Substitutions in a minibinder against a Nocardia terpenica SRPBCC family protein

The target was an SRPBCC family protein from Nocardia terpenica, possibly a single domain of it, and the binder was a 68-residue minibinder. All structures and effects on binding described here came from a prediction model rather than from laboratory tests.

Target sequence: MTDYRSRVPLPPHRRDDLVRQVCRVLIATAPAAWQEIHAWFTTTVGLSTSRLEFVLPGGSRTVPDGIPPAAETRLDDLRNGMYRDRIGTWYSARIVIVAPGQFSIDYDYDSEPVFDPPLDASGLALDFEYFPRAREHTPEWLRRTLSHAGQAL

Starting design: MREPETSLQVFYSRADAERARAKTIRELRRDPYYELFPPPVIEEIRQKIGQIVWLLTVTRVPKKRRRR

Here is the predicted structure of the unmutated complex.
Amino acid sequence: MTDYRSRVPLPPHRRDDLVRQVCRVLIATAPAAWQEIHAWFTTTVGLSTSRLEFVLPGGSRTVPDGIPPAAETRLDDLRNGMYRDRIGTWYSARIVIVAPGQFSIDYDYDSEPVFDPPLDASGLALDFEYFPRAREHTPEWLRRTLSHAGQAL
Amino acid sequence: MREPETSLQVFYSRADAERARAKTIRELRRDPYYELFPPPVIEEIRQKIGQIVWLLTVTRVPKKRRRR
């Protein structure tokens, strides 16, 4: 069993630095004349699914094969560092970058994540052991999933 | 409220990033609730294709309450 006590929440400046690094990696890989970058990252300890799109002037899109590994690594570190006792951490992040414009990232703690290939109940139960939640922060779909895996809340 | 708020903005020219930085500094001088710390930073991002964009990082921290 991994000793989760060693996972100290990141202080805000370290968390912000990871977000900035993700931003830099995504921009560095973008094609010429990009206008928007859209990224979706869904992850647990055992499996992740990602999508990356670049929007060009005129509205055309390019869809590479997922998010670069350097950004995924930083997003994994971010997820781990955002864990809070009794609350848990997020399963999905959505990133939008507009040039000229703003970077945004939104975290989803509670919607049921969708993986490709699908993640079974034991995979989610394993993730819950790494990032447990109090009952009041455990959505119904997760409670059902944990019950099928034999986990107690 | 009590946590710093960091924003990232992307520009195609350094001059535009510098204007945005200066505007942010001016606006926050009068802000009763927030101050800038650290000072806003502009950094260059070189894309693999050779294009350069500039990233402006701004962190707004709540001002400490003071007693006289």

The starting design lay across a target helix and a neighbouring strand. The binder's first strand paired with the target backbone, Leu8 bonding to target Phe103 and Val10 to target Gly101, while Tyr12 in the following loop reached target Trp34, Ala99 and Pro100. The binder's third strand ran along the helix, setting Glu43, Ile45 and Gln47 against target Arg20, Arg24 and Ile27. Near the binder's N-terminus, Glu3 formed a salt bridge with target Arg15. Each mutant was built on the best design so far, called the reference, and compared with it. Substitutions always refer to the binder.

The first mutant combined L8S and Q47N. Leu8 had rested against target Arg20, Cys23 and Phe103. Gln47 had touched target Ile27 and hydrogen-bonded to Trp34 and to the backbone of Ile27 and Ala30. The pair amounted to a large downgrade in predicted binding. The model could no longer place the binder reliably. Serine removes hydrophobic bulk and asparagine shortens the amide's reach, so either could have been responsible.

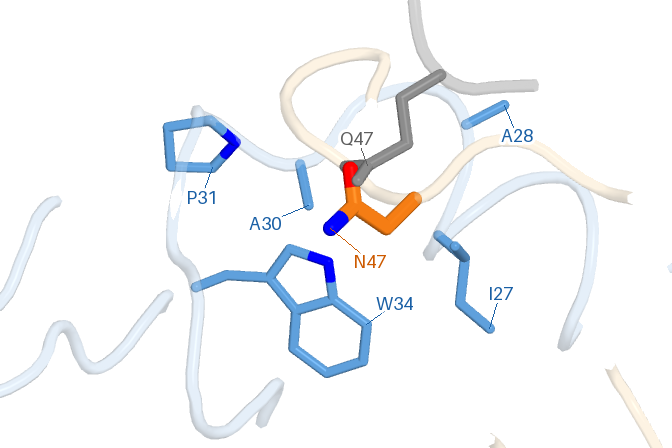
Q47N, laid onto the reference pose near target Ile27, Ala30 and Trp34, with the old side chain gray, the new one orange and target residues blue. These views use one predicted model apiece and draw its polar contacts as dashes; a bond that most other predictions lack is treated as absent in the text.

I45M changed a third-strand residue that had leaned on target Arg24 and Ile27. The model suggested that it left affinity far lower than before. Met45 kept both contacts and reached target Ala28, but binder Leu8 lost target Arg20 and Cys23, and binder Val10 lost target Ile27. The longer, more flexible side chain may have disturbed how the first strand sat against the helix.

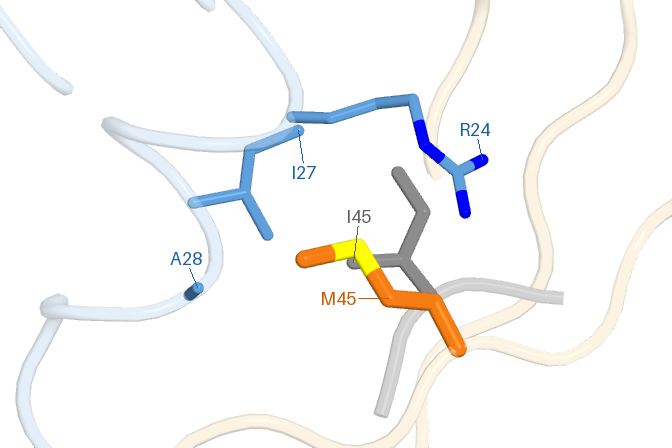
I45M beside target Arg24, Ile27 and Ala28.

E43Q replaced the third-strand glutamate that formed salt bridges with target Arg20 and Arg24. Against the reference, its predicted binding was judged much worse, and no dependable arrangement of the complex emerged. Glutamine is nearly the same shape as glutamate but neutral, which pointed to the negative charge as the feature this pair of arginines required.

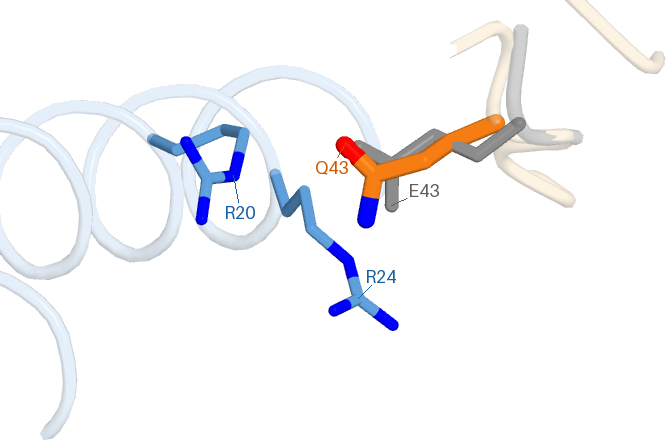
E43Q with target Arg20 and Arg24.

Q47D put an acid in place of the glutamine that bonded to target Trp34 and the backbone at the end of the helix. The binder ended up with far weaker predicted binding, and its position became uncertain. Aspartate is shorter and cannot donate hydrogen bonds from its side chain, so it probably could not satisfy the target's backbone carbonyls.

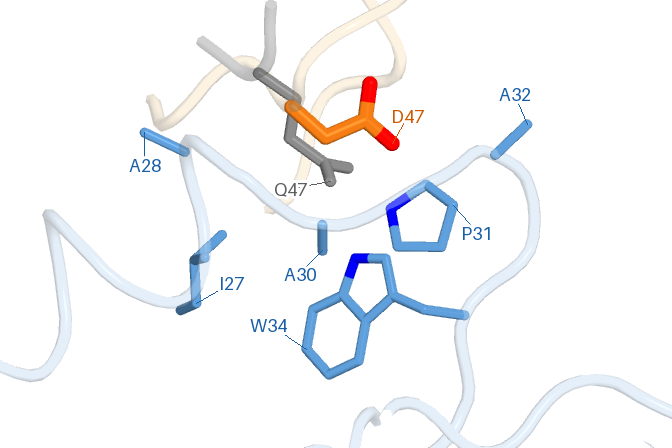
Q47D among target Ile27, Ala30, Pro31 and Trp34.

L8I and Q9S altered adjacent first-strand residues: Leu8, which touched target Arg20, Cys23 and Phe103, and Gln9, which lay against target Gln102. In this binder, the pair reduced predicted binding. Ile8 kept the backbone pairing with target Phe103 but lost target Cys23, while Ser9 made a hydrogen bond to target Gln102. The lost packing was a plausible cause, though this mutant alone could not separate the substitutions.

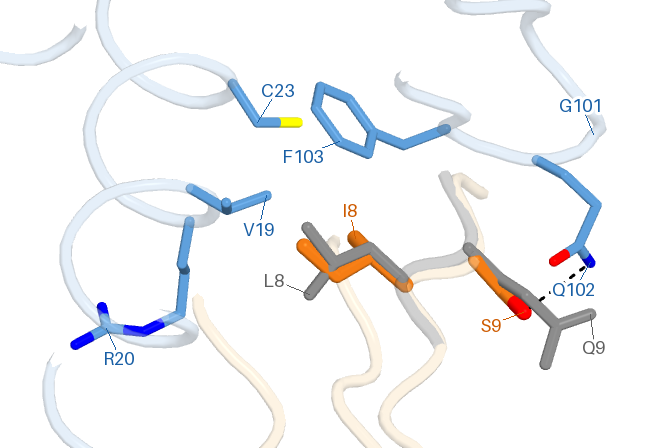
L8I and Q9S near target Arg20, Cys23, Gln102 and Phe103.

L8I was then made alone, on the same leucine between the target's helix and strand. It was predicted to be strongly detrimental relative to the reference. Ile8 again missed target Cys23, and binder Val10 lost target Ile27. Isoleucine branches closer to the backbone than leucine and apparently could not fill the same space. The milder loss in the double mutant suggested that Ser9 had partly compensated.

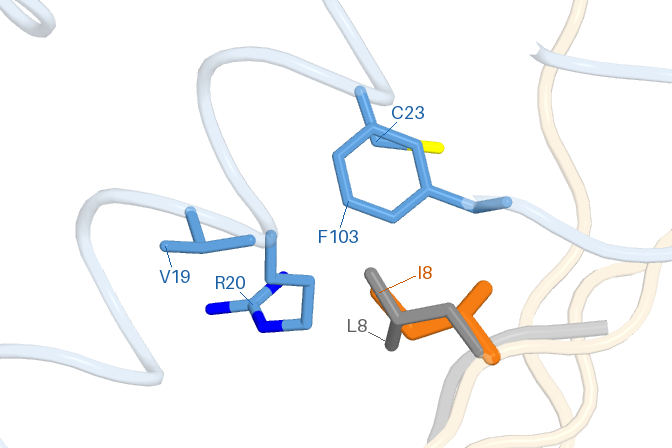
L8I with target Val19, Arg20, Cys23 and Phe103.

Q9M and I49G changed Gln9, beside target Gln102, and Ile49, a loop residue touching target Pro31 and Ala32. Together they were an upgrade to predicted binding. Met9 still lay against target Gln102, and Gly49 made no lasting contact. Binder Ile45 gained target Ala28, binder Val53 gained target Ile27, and binder Gln47 traded its bond to the target backbone at Ile27 for one at Pro31. Glycine may have let the loop settle differently, but neither substitution was isolated. Both were carried forward in the new reference.

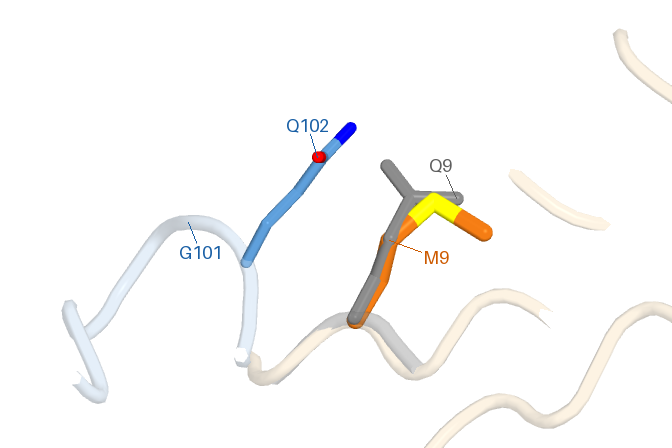
Q9M beside target Gly101 and Gln102.

The next mutant carried Y12V and V53L. Tyr12 had covered target Ala99 and Pro100 and hydrogen-bonded to the backbone of Trp34, and Val53, on the fourth strand, had touched target Ile27. The model put affinity far lower than before. Val12 held no stable contact, Leu53 only grazed target Ile27 and Trp34, and binder Leu8 lost its backbone pairing with target Phe103. Removing the ring may have loosened the first strand, although the larger Leu53 could also have contributed.

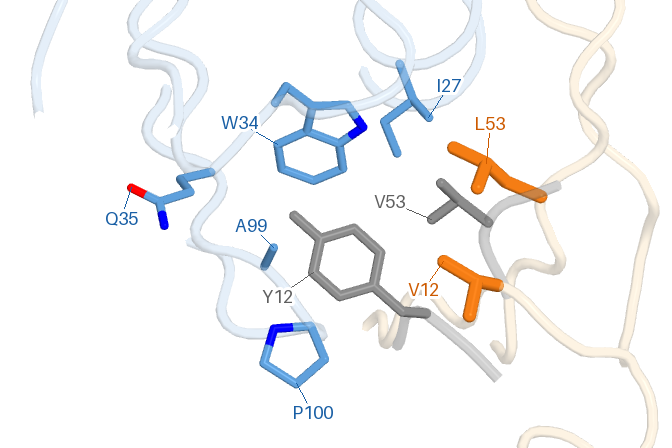
Y12V and V53L near target Ile27, Trp34, Ala99 and Pro100.

T57G removed the side chain of a fourth-strand threonine that only brushed target Arg20. Its predicted binding was judged far worse than that of the reference, and the model found no trustworthy placement. So slight a contact did not explain the result. Threonine favors strands and glycine does not, so the cost may have fallen on the binder's own sheet.

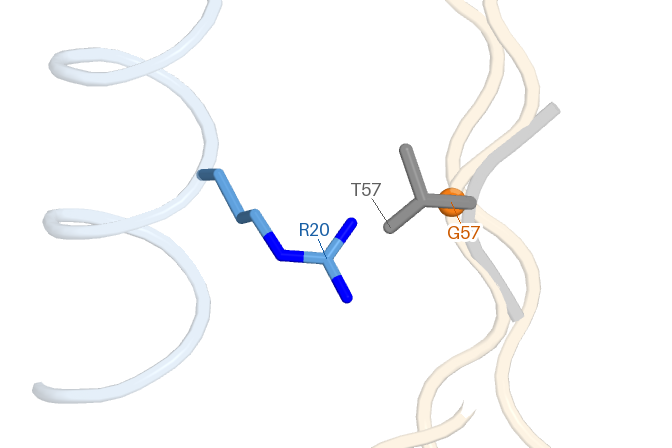
T57G next to target Arg20.

V10Q was paired with T57S. Val10 had sat against target Ile27 and Ala99 while pairing with the backbone of Gly101, and Thr57 lay at the margin near target Arg20. The binder came out binding far worse in the prediction, with no well-defined position on the target. A polar amide probably suited the hydrophobic site at position 10 poorly, but serine, which lacks threonine's branch, might also have weakened the sheet.

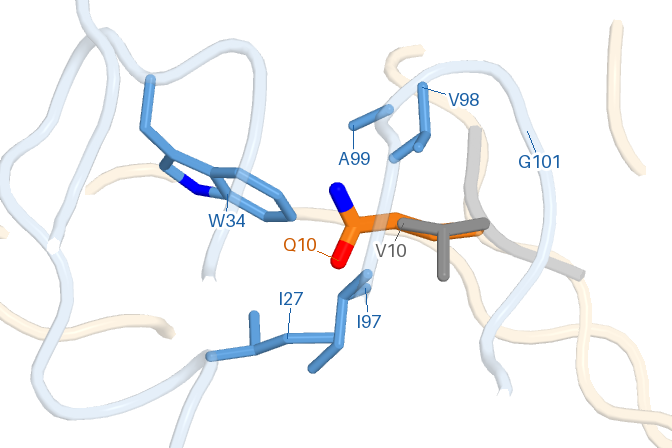
V10Q, laid onto the reference pose near target Ile27, Trp34, Ala99 and Gly101.

R46Q and K48E both removed positive charge from the binder. Arg46, on the third strand, had only marginal contact with target Ala28, and Lys48, in the following loop, bonded to Ala28 backbone to backbone. The pair sharply reduced predicted binding. Gln46 remained marginal, Glu48 kept the backbone bond and added contact with target Thr29, and binder Val53 lost target Ile27. These small shifts did not account for so large a loss.

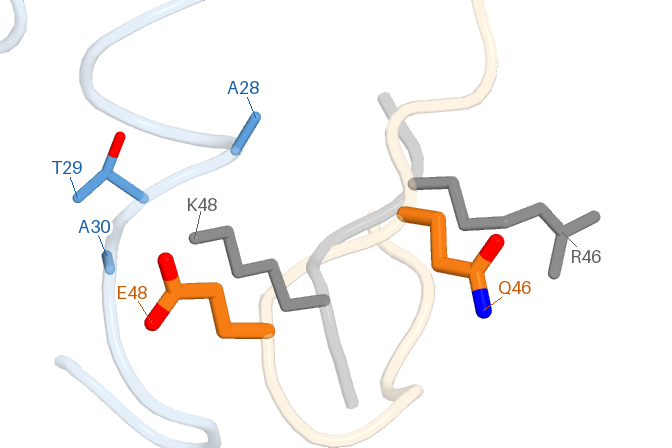
R46Q and K48E near target Ala28, Thr29 and Ala30.

Y12F removed the hydroxyl from the tyrosine that bonded to the backbone of target Trp34 and covered Ala99 and Pro100. Relative to the reference, it was predicted to be beneficial. Phe12 gave up the hydrogen bond, kept the other contacts and nestled against target Trp34, which binder Val10 now also touched. Binder Met9 lost target Gln102. The site seemed to value the nonpolar ring more than the hydroxyl. Y12F joined Q9M and I49G in the reference.

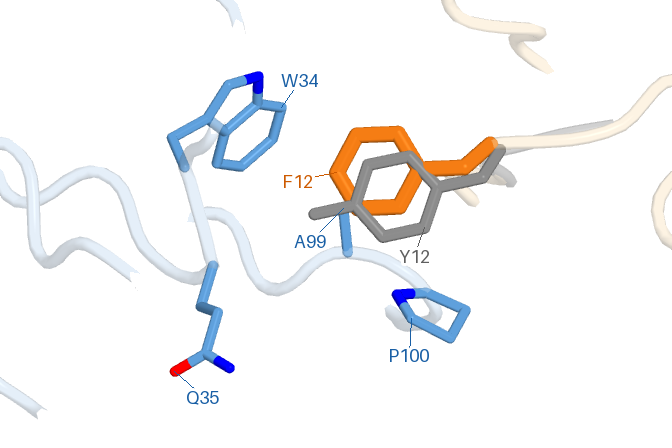
Y12F with target Trp34, Ala99 and Pro100.

Q47V replaced the glutamine that, in this reference, touched target Ile27 and hydrogen-bonded to Trp34 and the backbone of Ala30 and Pro31. It was a large downgrade to predicted binding. Val47 touched target Ile27 and Ala30 but made none of those bonds. Binder Lys48 also lost its backbone bond to target Ala28, and binder Phe12 lost target Trp34. The amide apparently helped hold the neighbouring loop against the target.

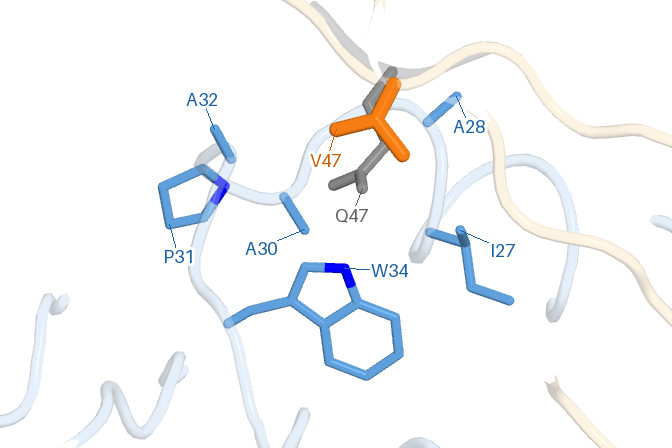
Q47V among target Ile27, Ala30, Pro31 and Trp34.

L8S and Q47D were combined, changing the leucine against target Arg20, Cys23 and Phe103 and the glutamine bonded to target Ala30, Pro31 and Trp34. The model suggested that affinity was left far lower than before. Ser8 retained only target Phe103. Asp47 still bonded to target Trp34 but not to the backbone, and binder Glu3 lost its salt bridge to target Arg15. Both shorter side chains gave up contacts, so the loss could not be assigned to one.

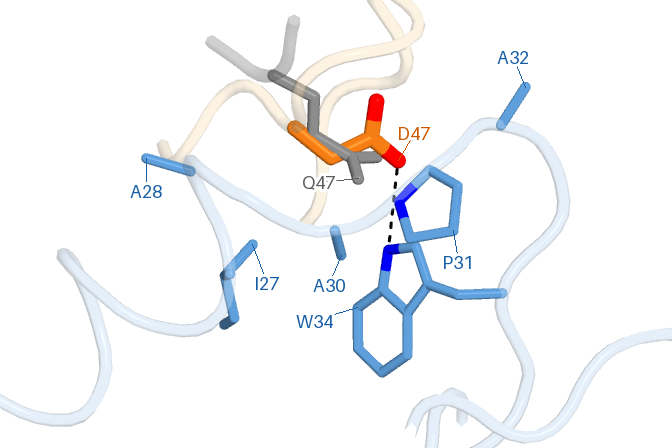
Q47D near target Ile27, Ala30, Pro31 and Trp34.

Q47I and Q51M made two glutamines hydrophobic: Gln47, with its hydrogen bonds at the end of the target helix, and Gln51, which touched target Ala32 from the fourth strand. Predicted binding was judged worse than that of the reference. Ile47 touched target Ile27, Ala28 and Ala32 without hydrogen bonding, Met51 only skimmed target Ala32, and binder Lys48 again lost its bond to target Ala28. The penalty was smaller than with Q47V, perhaps through better packing, though Met51 confounded the comparison.

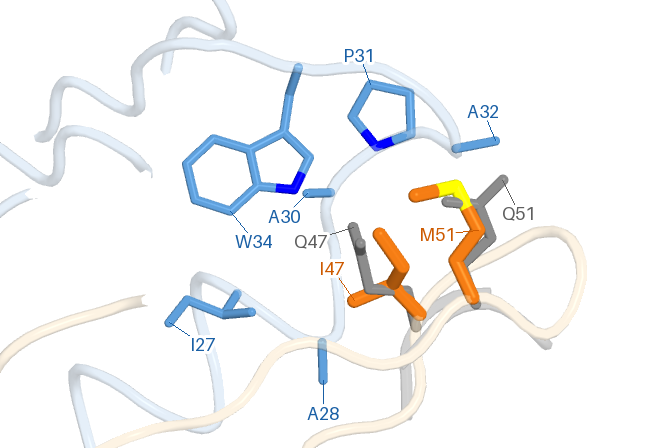
Q47I and Q51M near target Ile27, Ala28, Ala32 and Trp34.

I45E placed an acid where isoleucine had touched target Arg24, Ile27 and Ala28. The binder ended up with much poorer predicted binding. Glu45 formed a salt bridge with target Arg24 but lost Ala28, while binder Gln47 lost its bond to target Ala30 and binder Phe12 lost target Pro100. Since methionine had also fared badly here, the position probably needed isoleucine's compact, branched shape, for which a new salt bridge was no substitute.

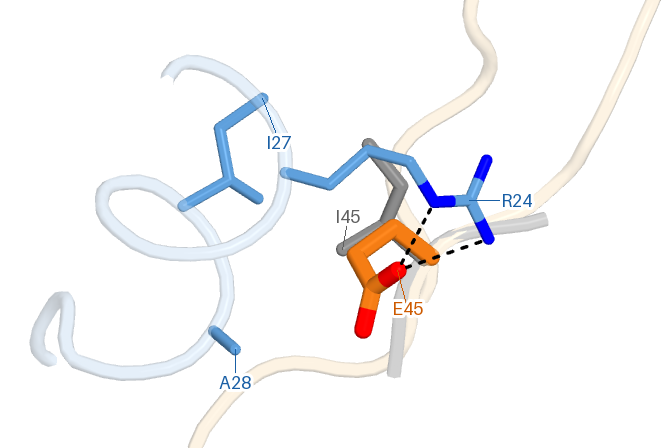
I45E beside target Arg24, Ile27 and Ala28.

T6N and F12A changed opposite ends of the first strand. Thr6 had hydrogen-bonded to target Asp16, and Phe12, just beyond the strand, had covered target Trp34, Ala99 and Pro100. In this binder, the pair greatly reduced predicted binding, and the model could not settle on a placement. Loss of the ring was a plausible cause, in line with the Y12V mutant, but neither ring removal was tested alone and Asn6 may have shared the responsibility.

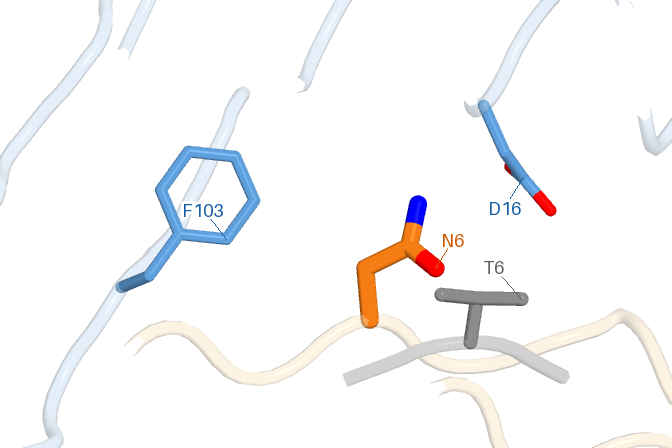
T6N near target Asp16 and Phe103.

The best design overall carried Q9M, Y12F and I49G. It was predicted to bind better than the starting design, and its interface was modelled with confidence.

Final design: MREPETSLMVFFSRADAERARAKTIRELRRDPYYELFPPPVIEEIRQKGGQIVWLLTVTRVPKKRRRR

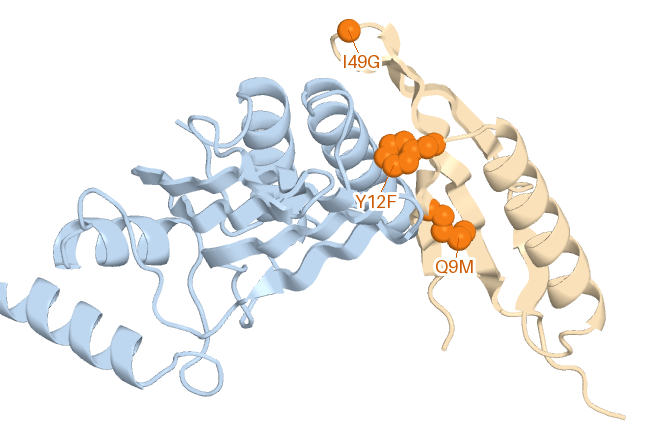
The final complex, with the target pale blue, the binder pale orange and the side chains that differ from the start as orange spheres.

The predictions favored a binder that paired its first strand with target Gly101 and Phe103 and laid well-fitted nonpolar side chains alongside. That meant leucine at position 8, reaching target Cys23, and phenylalanine at 12, against target Trp34, Ala99 and Pro100. Valine at 10 sat between them, though it was never varied alone. Along the target helix, the predictions favored a negative charge at binder position 43 for Arg20 and Arg24, isoleucine at 45 over Ile27, and glutamine at 47, long enough to bond to both Trp34 and the nearby backbone. Met9 and Gly49 were supported only as a pair.

The changes to avoid, by the same predictions, were neutralizing binder Glu43, shortening Gln47 or making it hydrophobic, reshaping Leu8 or Ile45 even conservatively, and probably removing the ring at 12. Glycine at 57 and the R46Q and K48E pair were also costly, although those side chains had made little contact with the target.